# Reading a nanobody interface, one mutation at a time

## The target and the starting design

The target is the nucleoid-associated protein LY01_01296 from Nonlabens; the sequence shown may be only one domain of it. Nucleoid-associated proteins are bacterial proteins that bind DNA and help organise the chromosome.

Target sequence: MFGDMMGKLKETQAKVEETKNRMNTVLIDEQSSDGLLKVTVTASRQIKNVTVDPELLEDKEQLEDYLVMVTNKALAKAEEIYETEVAAVAKDGMPNIPGMDMFK

The binder is a nanobody, a single antibody domain that usually grips its target through three loops, CDR1, CDR2 and CDR3.

Starting binder sequence: QVQLVESGGGLVQAGGTLKLSCAASGSNFIIKRMAWYRQAPGKQRELVASISDRGRIKYADSVKGRFTISKDNAENTLYLRMNSLKPEDTAVYYCKARVLADDDFHTYWGQGTQVTVSS

This is the structural model for those sequences.
């Protein structure tokens, strides 16, 4: 019993690390609702691509505002995905604790 | 949601003056840029003038020195004062607003107001 629990925890730690590394390759596309600016990031929050509609080049202040909004939206989504995926793997490998359900 | 309502169009003789207004209404939005566009029959819609929330103003070369864009932030109203009007200024004039709402940018257009300049 004790050795089985330690083995499962070690497997879970390895899966968590694998999941974190995989997040470097998971792509998230975000855009403004009008489609004028698109940003692609990894789930590890690295920016991979920015696509700008020529309309945004008409006004520097407009382009700057779009960049801030869409990039922050993309990074927030990336953070959510990263944390959800890592937590799901960690939770799946967590040992059952007798009586925990009775605290609902 | 933002609604734009233009007013002030009409028929005027060459050399005359008109003042267009565009009132923006709605809740929980921040105007980032407003602009006047125009479209003459058979032509593409073109920018006439724009103003940003930081006060940067741009004019099309064809109206520079004759038209003045301004805004009233308290009333969310955009104005276009058109002096020395020419028959070539005849078009439907549209108000455009780019706003920040719900952490995203949205673009709204008015229905337009007709300006006709007679010889």

Residues are numbered sequentially along each chain. Every structure and outcome here is computed; nobody's laboratory binding measurements are used.

How the starting design sits on the target is uncertain. Its modelled placement is not clear enough to say which residues touch which. It serves as the first template, meaning the best design so far. Each trial mutates the current template and is compared with it.

## CDR1, CDR2 and the tip of CDR3

Q: Trial 1 combines K32→M and R33→K in CDR1 with F105→Y in CDR3. The old contacts are unknown. What happens when one positive charge goes, another changes shape, and a phenylalanine gains a hydroxyl?

A: Predicted binding is reduced, and the template stays. The new pose is also unclear, so contacts cannot explain the result or separate the three mutations.

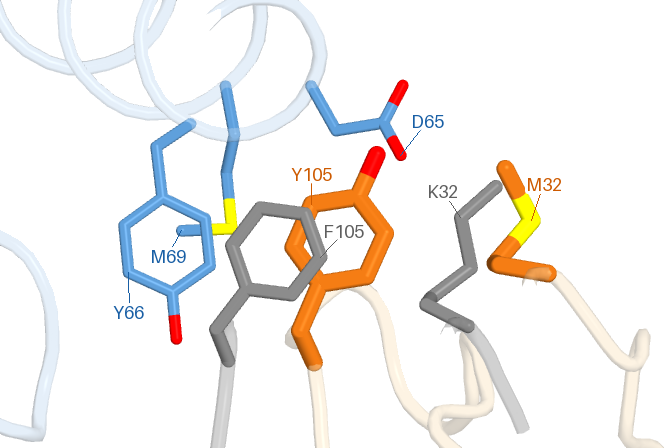
F105→Y and K32→M near the target's D65, Y66 and M69, with the old side chain gray, the new one orange and the target's residues blue. Only one of the repeated predictions is pictured each time, with dashes for its possible hydrogen bonds; the text follows the consensus of the predictions, so the two can differ.

Q: Trial 2 pairs S52→R in CDR2 with D104→L in CDR3. One adds a positive charge; the other swaps an acid for a greasy side chain. Neither old residue has a known contact. Does the template gain?

A: No: predicted binding is reduced and the template is kept. With no dependable pose before or after, the cause remains open.

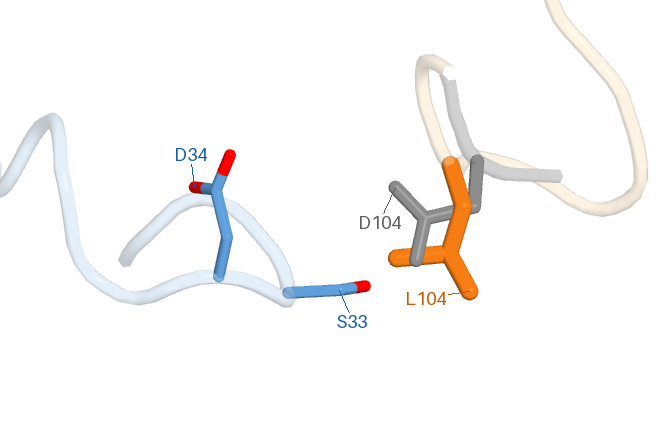
D104→L near the target's S33 and D34, with the old binder laid onto the new pose.

Q: Trial 3 changes only D104→Y, replacing a small acid in CDR3 with a large aromatic residue. Its old surroundings are still unresolved. How does the tyrosine fare?

A: It leaves predicted binding reduced, so D104 remains in the template. Tyrosine's bulk may be unwelcome here, though the pose is too uncertain to show it.

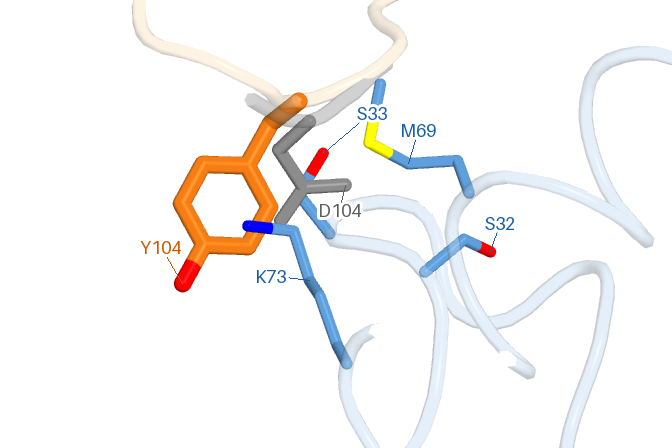
D104→Y near the target's S32, S33, M69 and K73.

Q: In trial 4, R54→V replaces a long, charged CDR2 side chain with a short, greasy one. What R54 touched is unknown. Is the charge missed?

A: Predicted binding is improved, and V54 enters the template. Yet V54 makes no lasting contact with the target, so the contacts don't explain the gain.

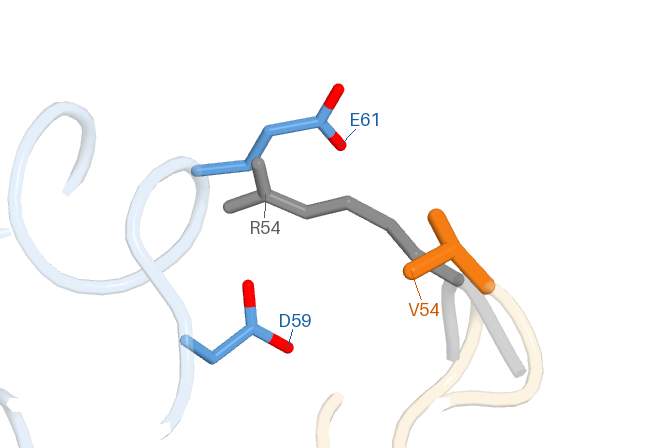
R54→V near the target's D59 and E61, with the old binder laid onto the new pose.

## CDR3 against the S33 loop

Q: Trial 5 joins D53→P in CDR2 to D104→N and H106→F in CDR3. In the template, D53 lightly meets the target's Q62, and H106 lightly meets S33 and D34. D104 does more: it hydrogen-bonds to S33 and its backbone, packs against S33 and M69, and pairs with the positive K73. What becomes of this network?

A: Predicted binding is strongly reduced, and the template is unchanged. The new pose is unclear, so the damage cannot be assigned to any one mutation.

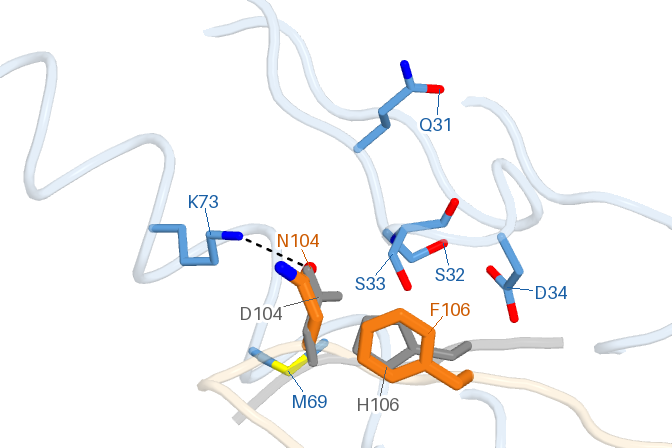
D104→N and H106→F near the target's S32, S33, D34, M69 and K73.

Q: Trial 6 makes H106→F alone. H106 only grazes the target's S33 and D34. Would a larger, greasier ring do more?

A: Predicted binding is reduced, and H106 stays. F106 does pack against S33, but a greasy ring is probably a poor match for a small polar residue beside an acid.

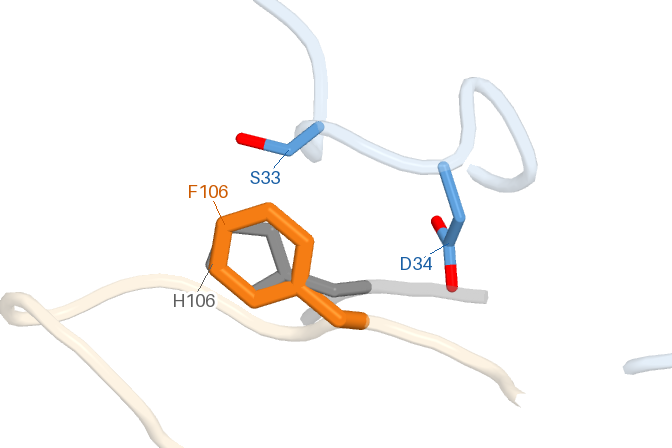
H106→F near the target's S33 and D34.

Q: Trial 7 brings three CDR3 mutations: R98→I, D104→N and T107→S. R98 packs on the target's E55 and Y66, pairs with E55's charge and hydrogen-bonds to Q62. D104 holds S33, M69 and K73 as before, while T107 hydrogen-bonds to D34. Can the loop afford to lose these charges?

A: Predicted binding is improved, and all three mutations join the template. I98 packs on Q62 and Y66. N104 keeps its hydrogen bonds to S33 and packs on S32, S33, M69 and K73, without the salt bridge. S107 keeps its bond to D34 and now packs there too. Isoleucine's greasy side chain probably suits Y66, but the three effects cannot be separated.

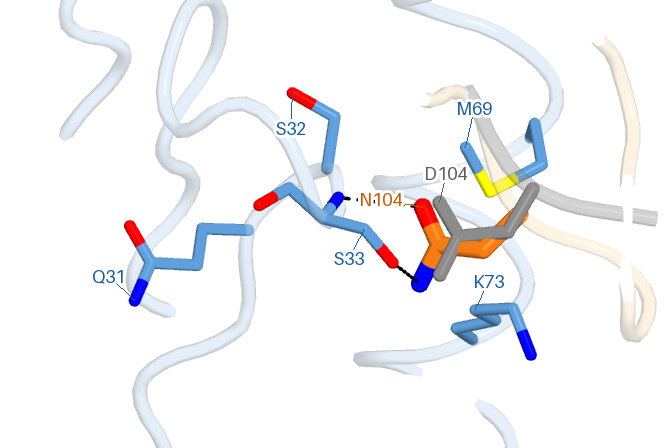
D104→N near the target's S32, S33, M69 and K73.

## CDR2 and the acidic helix

Q: Trial 8 puts S52→G and V54→R into CDR2, so the arginine at position 54 returns. Neither S52 nor V54 has a steady target contact. Does the charge matter in this new setting?

A: This time predicted binding is improved, and G52 and R54 enter the template. R54 packs on the target's E61 and forms salt bridges with E61 and D65; G52 touches nothing steadily. In CDR1, K32 now pairs with D65 and R33 with E55. Opposite charges likely help, though S52→G may contribute.

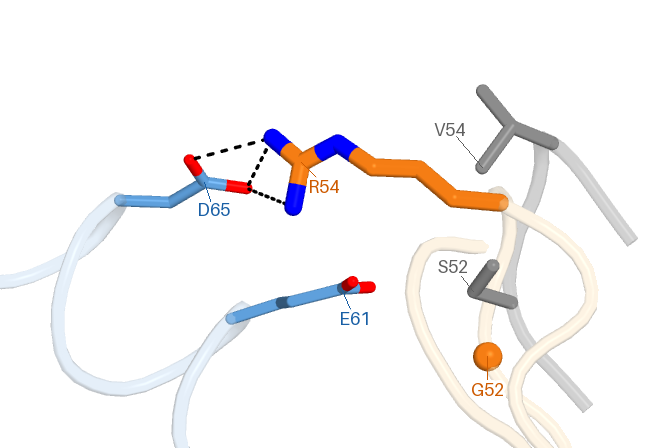
V54→R and S52→G near the target's E61 and D65.

Q: Trial 9 turns to CDR3, with K96→R, D103→N and N104→Y. K96 packs on the target's E55 and pairs with its charge. D103 skims M69 and K73, and N104 holds S33 by hydrogen bonds while packing on S33 and M69. What do these swaps do?

A: Predicted binding is strongly reduced; the template holds. No clear pose remains. Tyrosine may be too large for N104's place beside S33, but the other two mutations could share the blame.

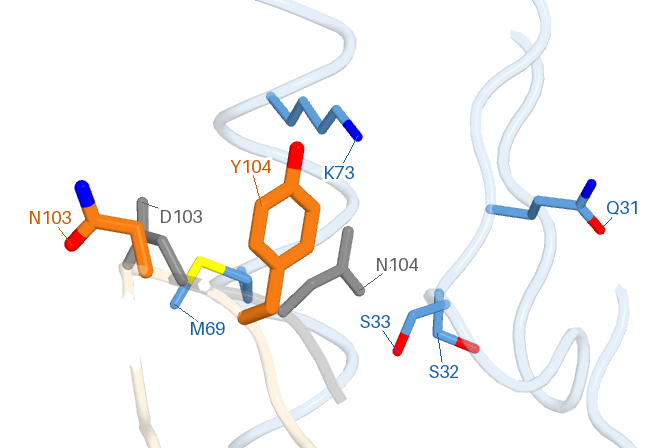
N104→Y and D103→N near the target's S32, S33, M69 and K73.

Q: Trial 10 returns to CDR2 with one mutation, R56→S. R56 packs along the target's E61. Can a short, neutral side chain stand in?

A: It cannot, by this prediction: binding is strongly reduced and R56 stays. The pose is no longer clear. Serine has neither the reach nor the positive charge to suit E61, a likely reason for the loss.

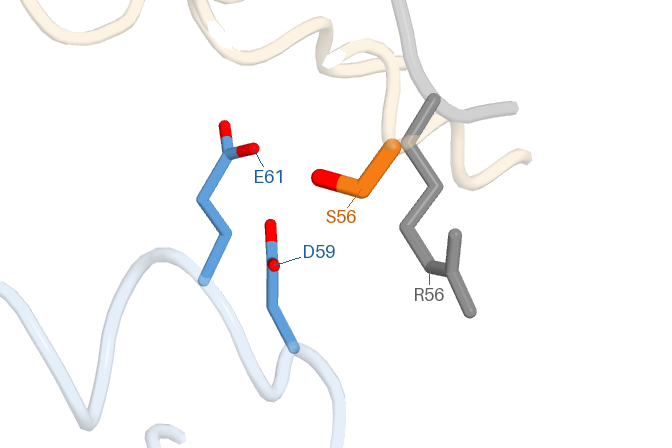
R56→S near the target's D59 and E61.

## CDR3 between Y66 and the S33 loop

Q: Trial 11 combines D103→G and F105→L. D103 grazes the target's M69 and K73. F105 packs on D65, Y66 and M69, while its backbone hydrogen-bonds to the backbones of S33 and D34. Is leucine greasy enough?

A: Predicted binding is reduced, so the template stands. The binder shifts; L105 still packs on Y66 and M69 but loses D65 and the backbone bond to D34. G103 grazes the same residues as before. Leucine's smaller, non-aromatic side chain probably covers less, though D103→G is not ruled out.

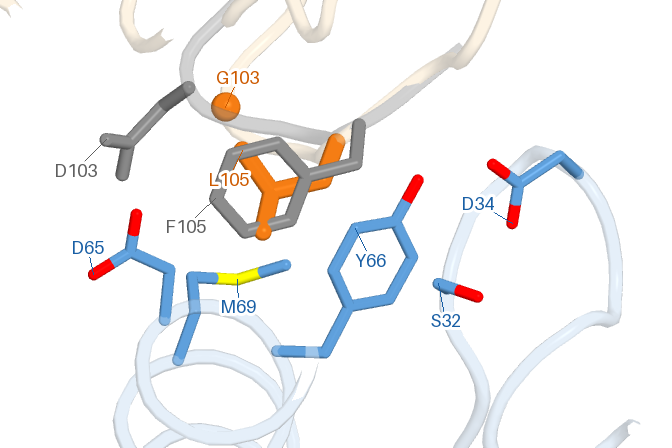
F105→L and D103→G near the target's D34, D65, Y66 and M69.

Q: Trial 12 mutates R54→Y in CDR2 with N104→Y and S107→L in CDR3. R54 packs on the target's E61 and pairs with E61 and D65. N104 bonds to S33 and packs on S33 and M69, while S107 bonds to and packs on D34. Can larger, uncharged side chains replace them?

A: Predicted binding is strongly reduced, and none is adopted. The pose is unclear. Losing R54's positive charge near two acids may matter, but the mutations cannot be ranked.

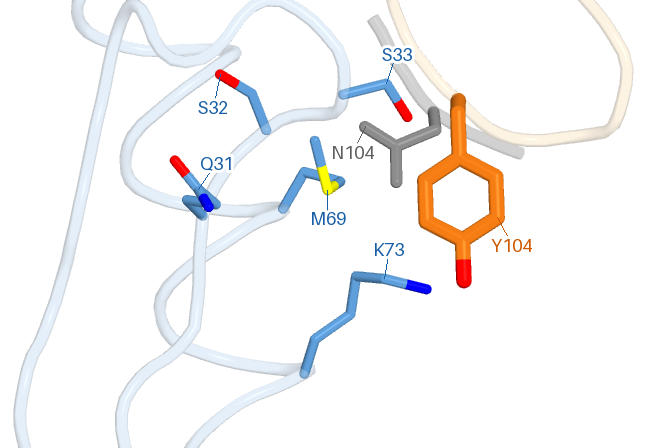
N104→Y near the target's S32, S33, M69 and K73, with the variant laid onto the earlier design's pose.

Q: Trial 13 is gentler on paper: R54→K in CDR2, with D102→S and N104→D in CDR3. R54 and N104 hold the contacts just described; D102 has no steady one. Is similar chemistry enough?

A: Predicted binding is again strongly reduced, and the template remains. K54 loses steady contact with the target, and S102 gains none. D104 pairs with K73 and still bonds to S33's backbone, but not its side chain. CDR1's salt bridges also vanish. Losing charge pairs with the acidic helix is a likely cost, shared among the mutations.

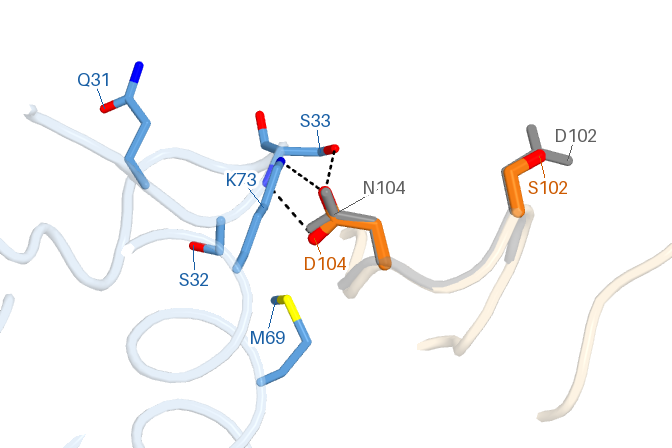
N104→D and D102→S near the target's S32, S33, M69 and K73.

Q: Trial 14 pairs K58→N in CDR2 with I98→P in CDR3. K58 hydrogen-bonds to the backbone of the target's E58, and I98 packs on Y66. Which contacts survive?

A: Predicted binding is strongly reduced, leaving the template as it was. N58 keeps its bond, but P98 only skims Q62 and Y66. In CDR1, K32 loses its contacts and R33 trades E55 for D65. Proline's smaller greasy surface may fill the space by Y66 poorly.

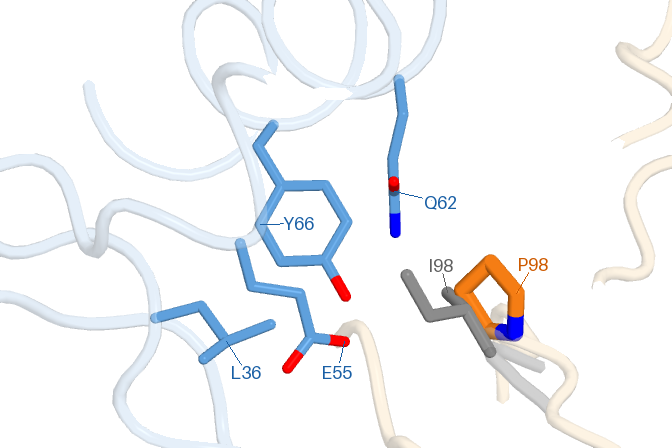
I98→P near the target's L36, E55, Q62 and Y66.

## CDR2 and CDR1 along the helix

Q: Trial 15 makes D53→P in CDR2 and L100→F in CDR3. D53 hydrogen-bonds to the target's Q62 but lies close to D65, another negative charge. L100 has no steady contact. Is the bond worth the crowded charges?

A: Predicted binding is improved, and both mutations enter the template. P53 packs on E61 and Q62; F100 just reaches M69. I98 regains Q62, while K32 loses its contacts. Removing an acid near D65 probably helps, but L100→F may also contribute.

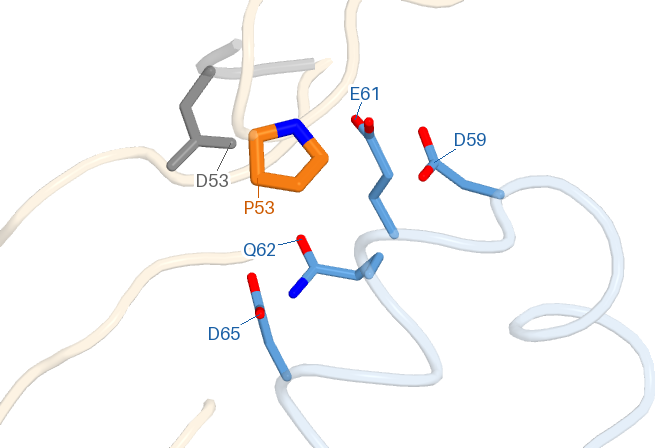
D53→P near the target's E61, Q62 and D65.

Q: Trial 16 alters R33→P in CDR1, with I98→L and H106→E in CDR3. R33 now pairs with the target's E58 and D59 and packs on D59 and Q62. I98 packs on Q62 and Y66, and H106 on S33. What follows?

A: Predicted binding is strongly reduced, so the template keeps all three residues. The pose is lost. Proline cannot offer R33's positive charge to the acids, a plausible cause, but the other mutations are not cleared.

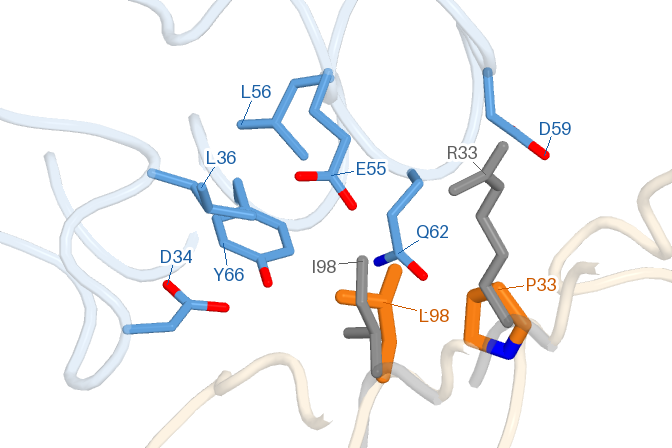
I98→L and R33→P near the target's E55, D59, Q62 and Y66, with the variant laid onto the earlier design's pose.

Q: Trial 17 restores two acids: P53→D in CDR2 and N104→D in CDR3. P53 packs on the target's E61 and Q62. N104 packs on S32, S33 and M69 and bonds to S33 and its backbone. Does a negative charge help at either place?

A: Predicted binding is reduced, and the template stays. D104 keeps N104's contacts and adds a salt bridge with K73. D53 bonds to Q62 but again nears D65. That repulsion may outweigh the new pair, though contacts elsewhere also change.

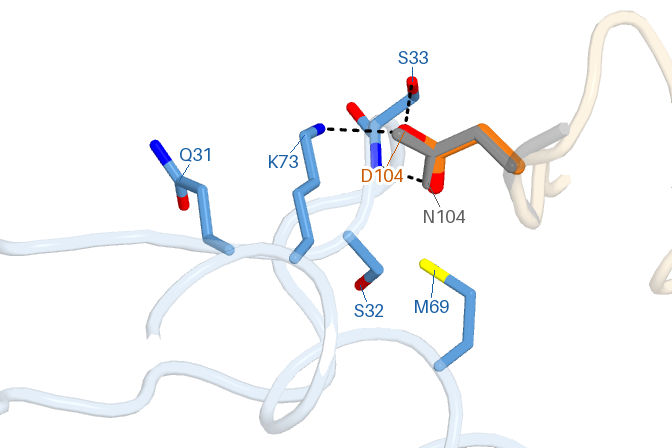
N104→D near the target's S32, S33, M69 and K73.

Q: Trial 18 takes R56→I in CDR2 with F105→I and H106→F in CDR3. R56 pairs with the target's E61. F105 packs on D65, Y66 and M69 and holds the S33 loop through its backbone; H106 packs on S33. Can greasy side chains carry all this?

A: Predicted binding is strongly reduced, and the template is retained. No clear pose remains. Isoleucine cannot pair with E61's charge, a likely part of the loss, but the mutations are not separated.

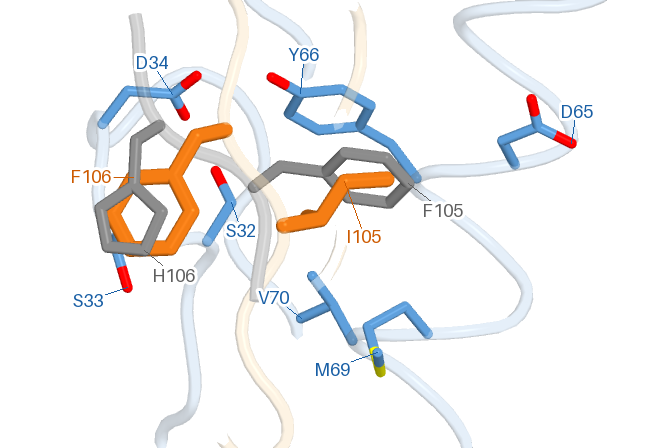
F105→I and H106→F near the target's S33, D34, D65, Y66 and M69.

## The final design and what the target wants

The best design overall is the template formed in trial 15. It differs from the start by S52→G, D53→P, R98→I, L100→F, D104→N and T107→S. Its predicted binding is much improved over the start, and its modelled pose is clear.

Final binder sequence: QVQLVESGGGLVQAGGTLKLSCAASGSNFIIKRMAWYRQAPGKQRELVASIGPRGRIKYADSVKGRFTISKDNAENTLYLRMNSLKPEDTAVYYCKAIVFADDNFHSYWGQGTQVTVSS

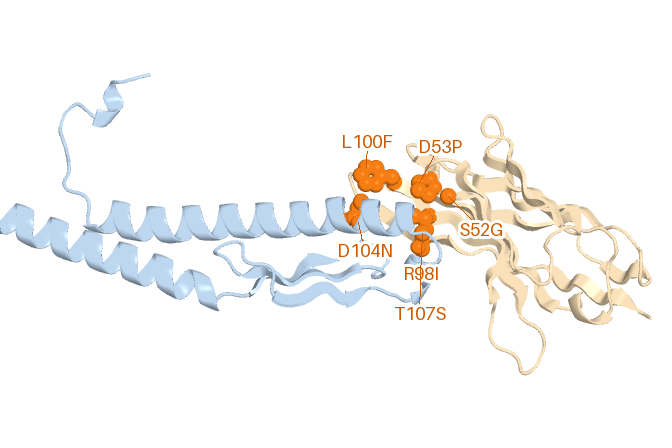
The whole final complex, target pale blue and binder pale orange, with the side chains that differ from the start as orange spheres.

The predictions favor positive side chains facing the target's acidic helix: R33 toward E58 and D59, R54 toward E61 and D65, R56 toward E61, and K96 toward E55. The evidence is clearest at R56, where serine alone is costly. Position 54 depends on context: valine helps in the first template, yet arginine's return accompanies a later gain. At position 53, proline is favored over an acid near D65, with doubt because it always changes alongside other residues.

Between the charges, the target's Y66 and M69 favor greasy surface. I98 and F105 supply it, and every replacement tried there accompanies a loss, though never in isolation.

At the S33 loop, small polar side chains fit best: N104 by S33 and S107 by D34. Tyrosine at 104 is unfavorable even alone, in the first template. H106 is preferred to phenylalanine, which also does worse alone.

What to avoid, then, is acid near D65, bulk beside S33, and the loss of positive charge facing E61. All of this remains a prediction until binding is measured.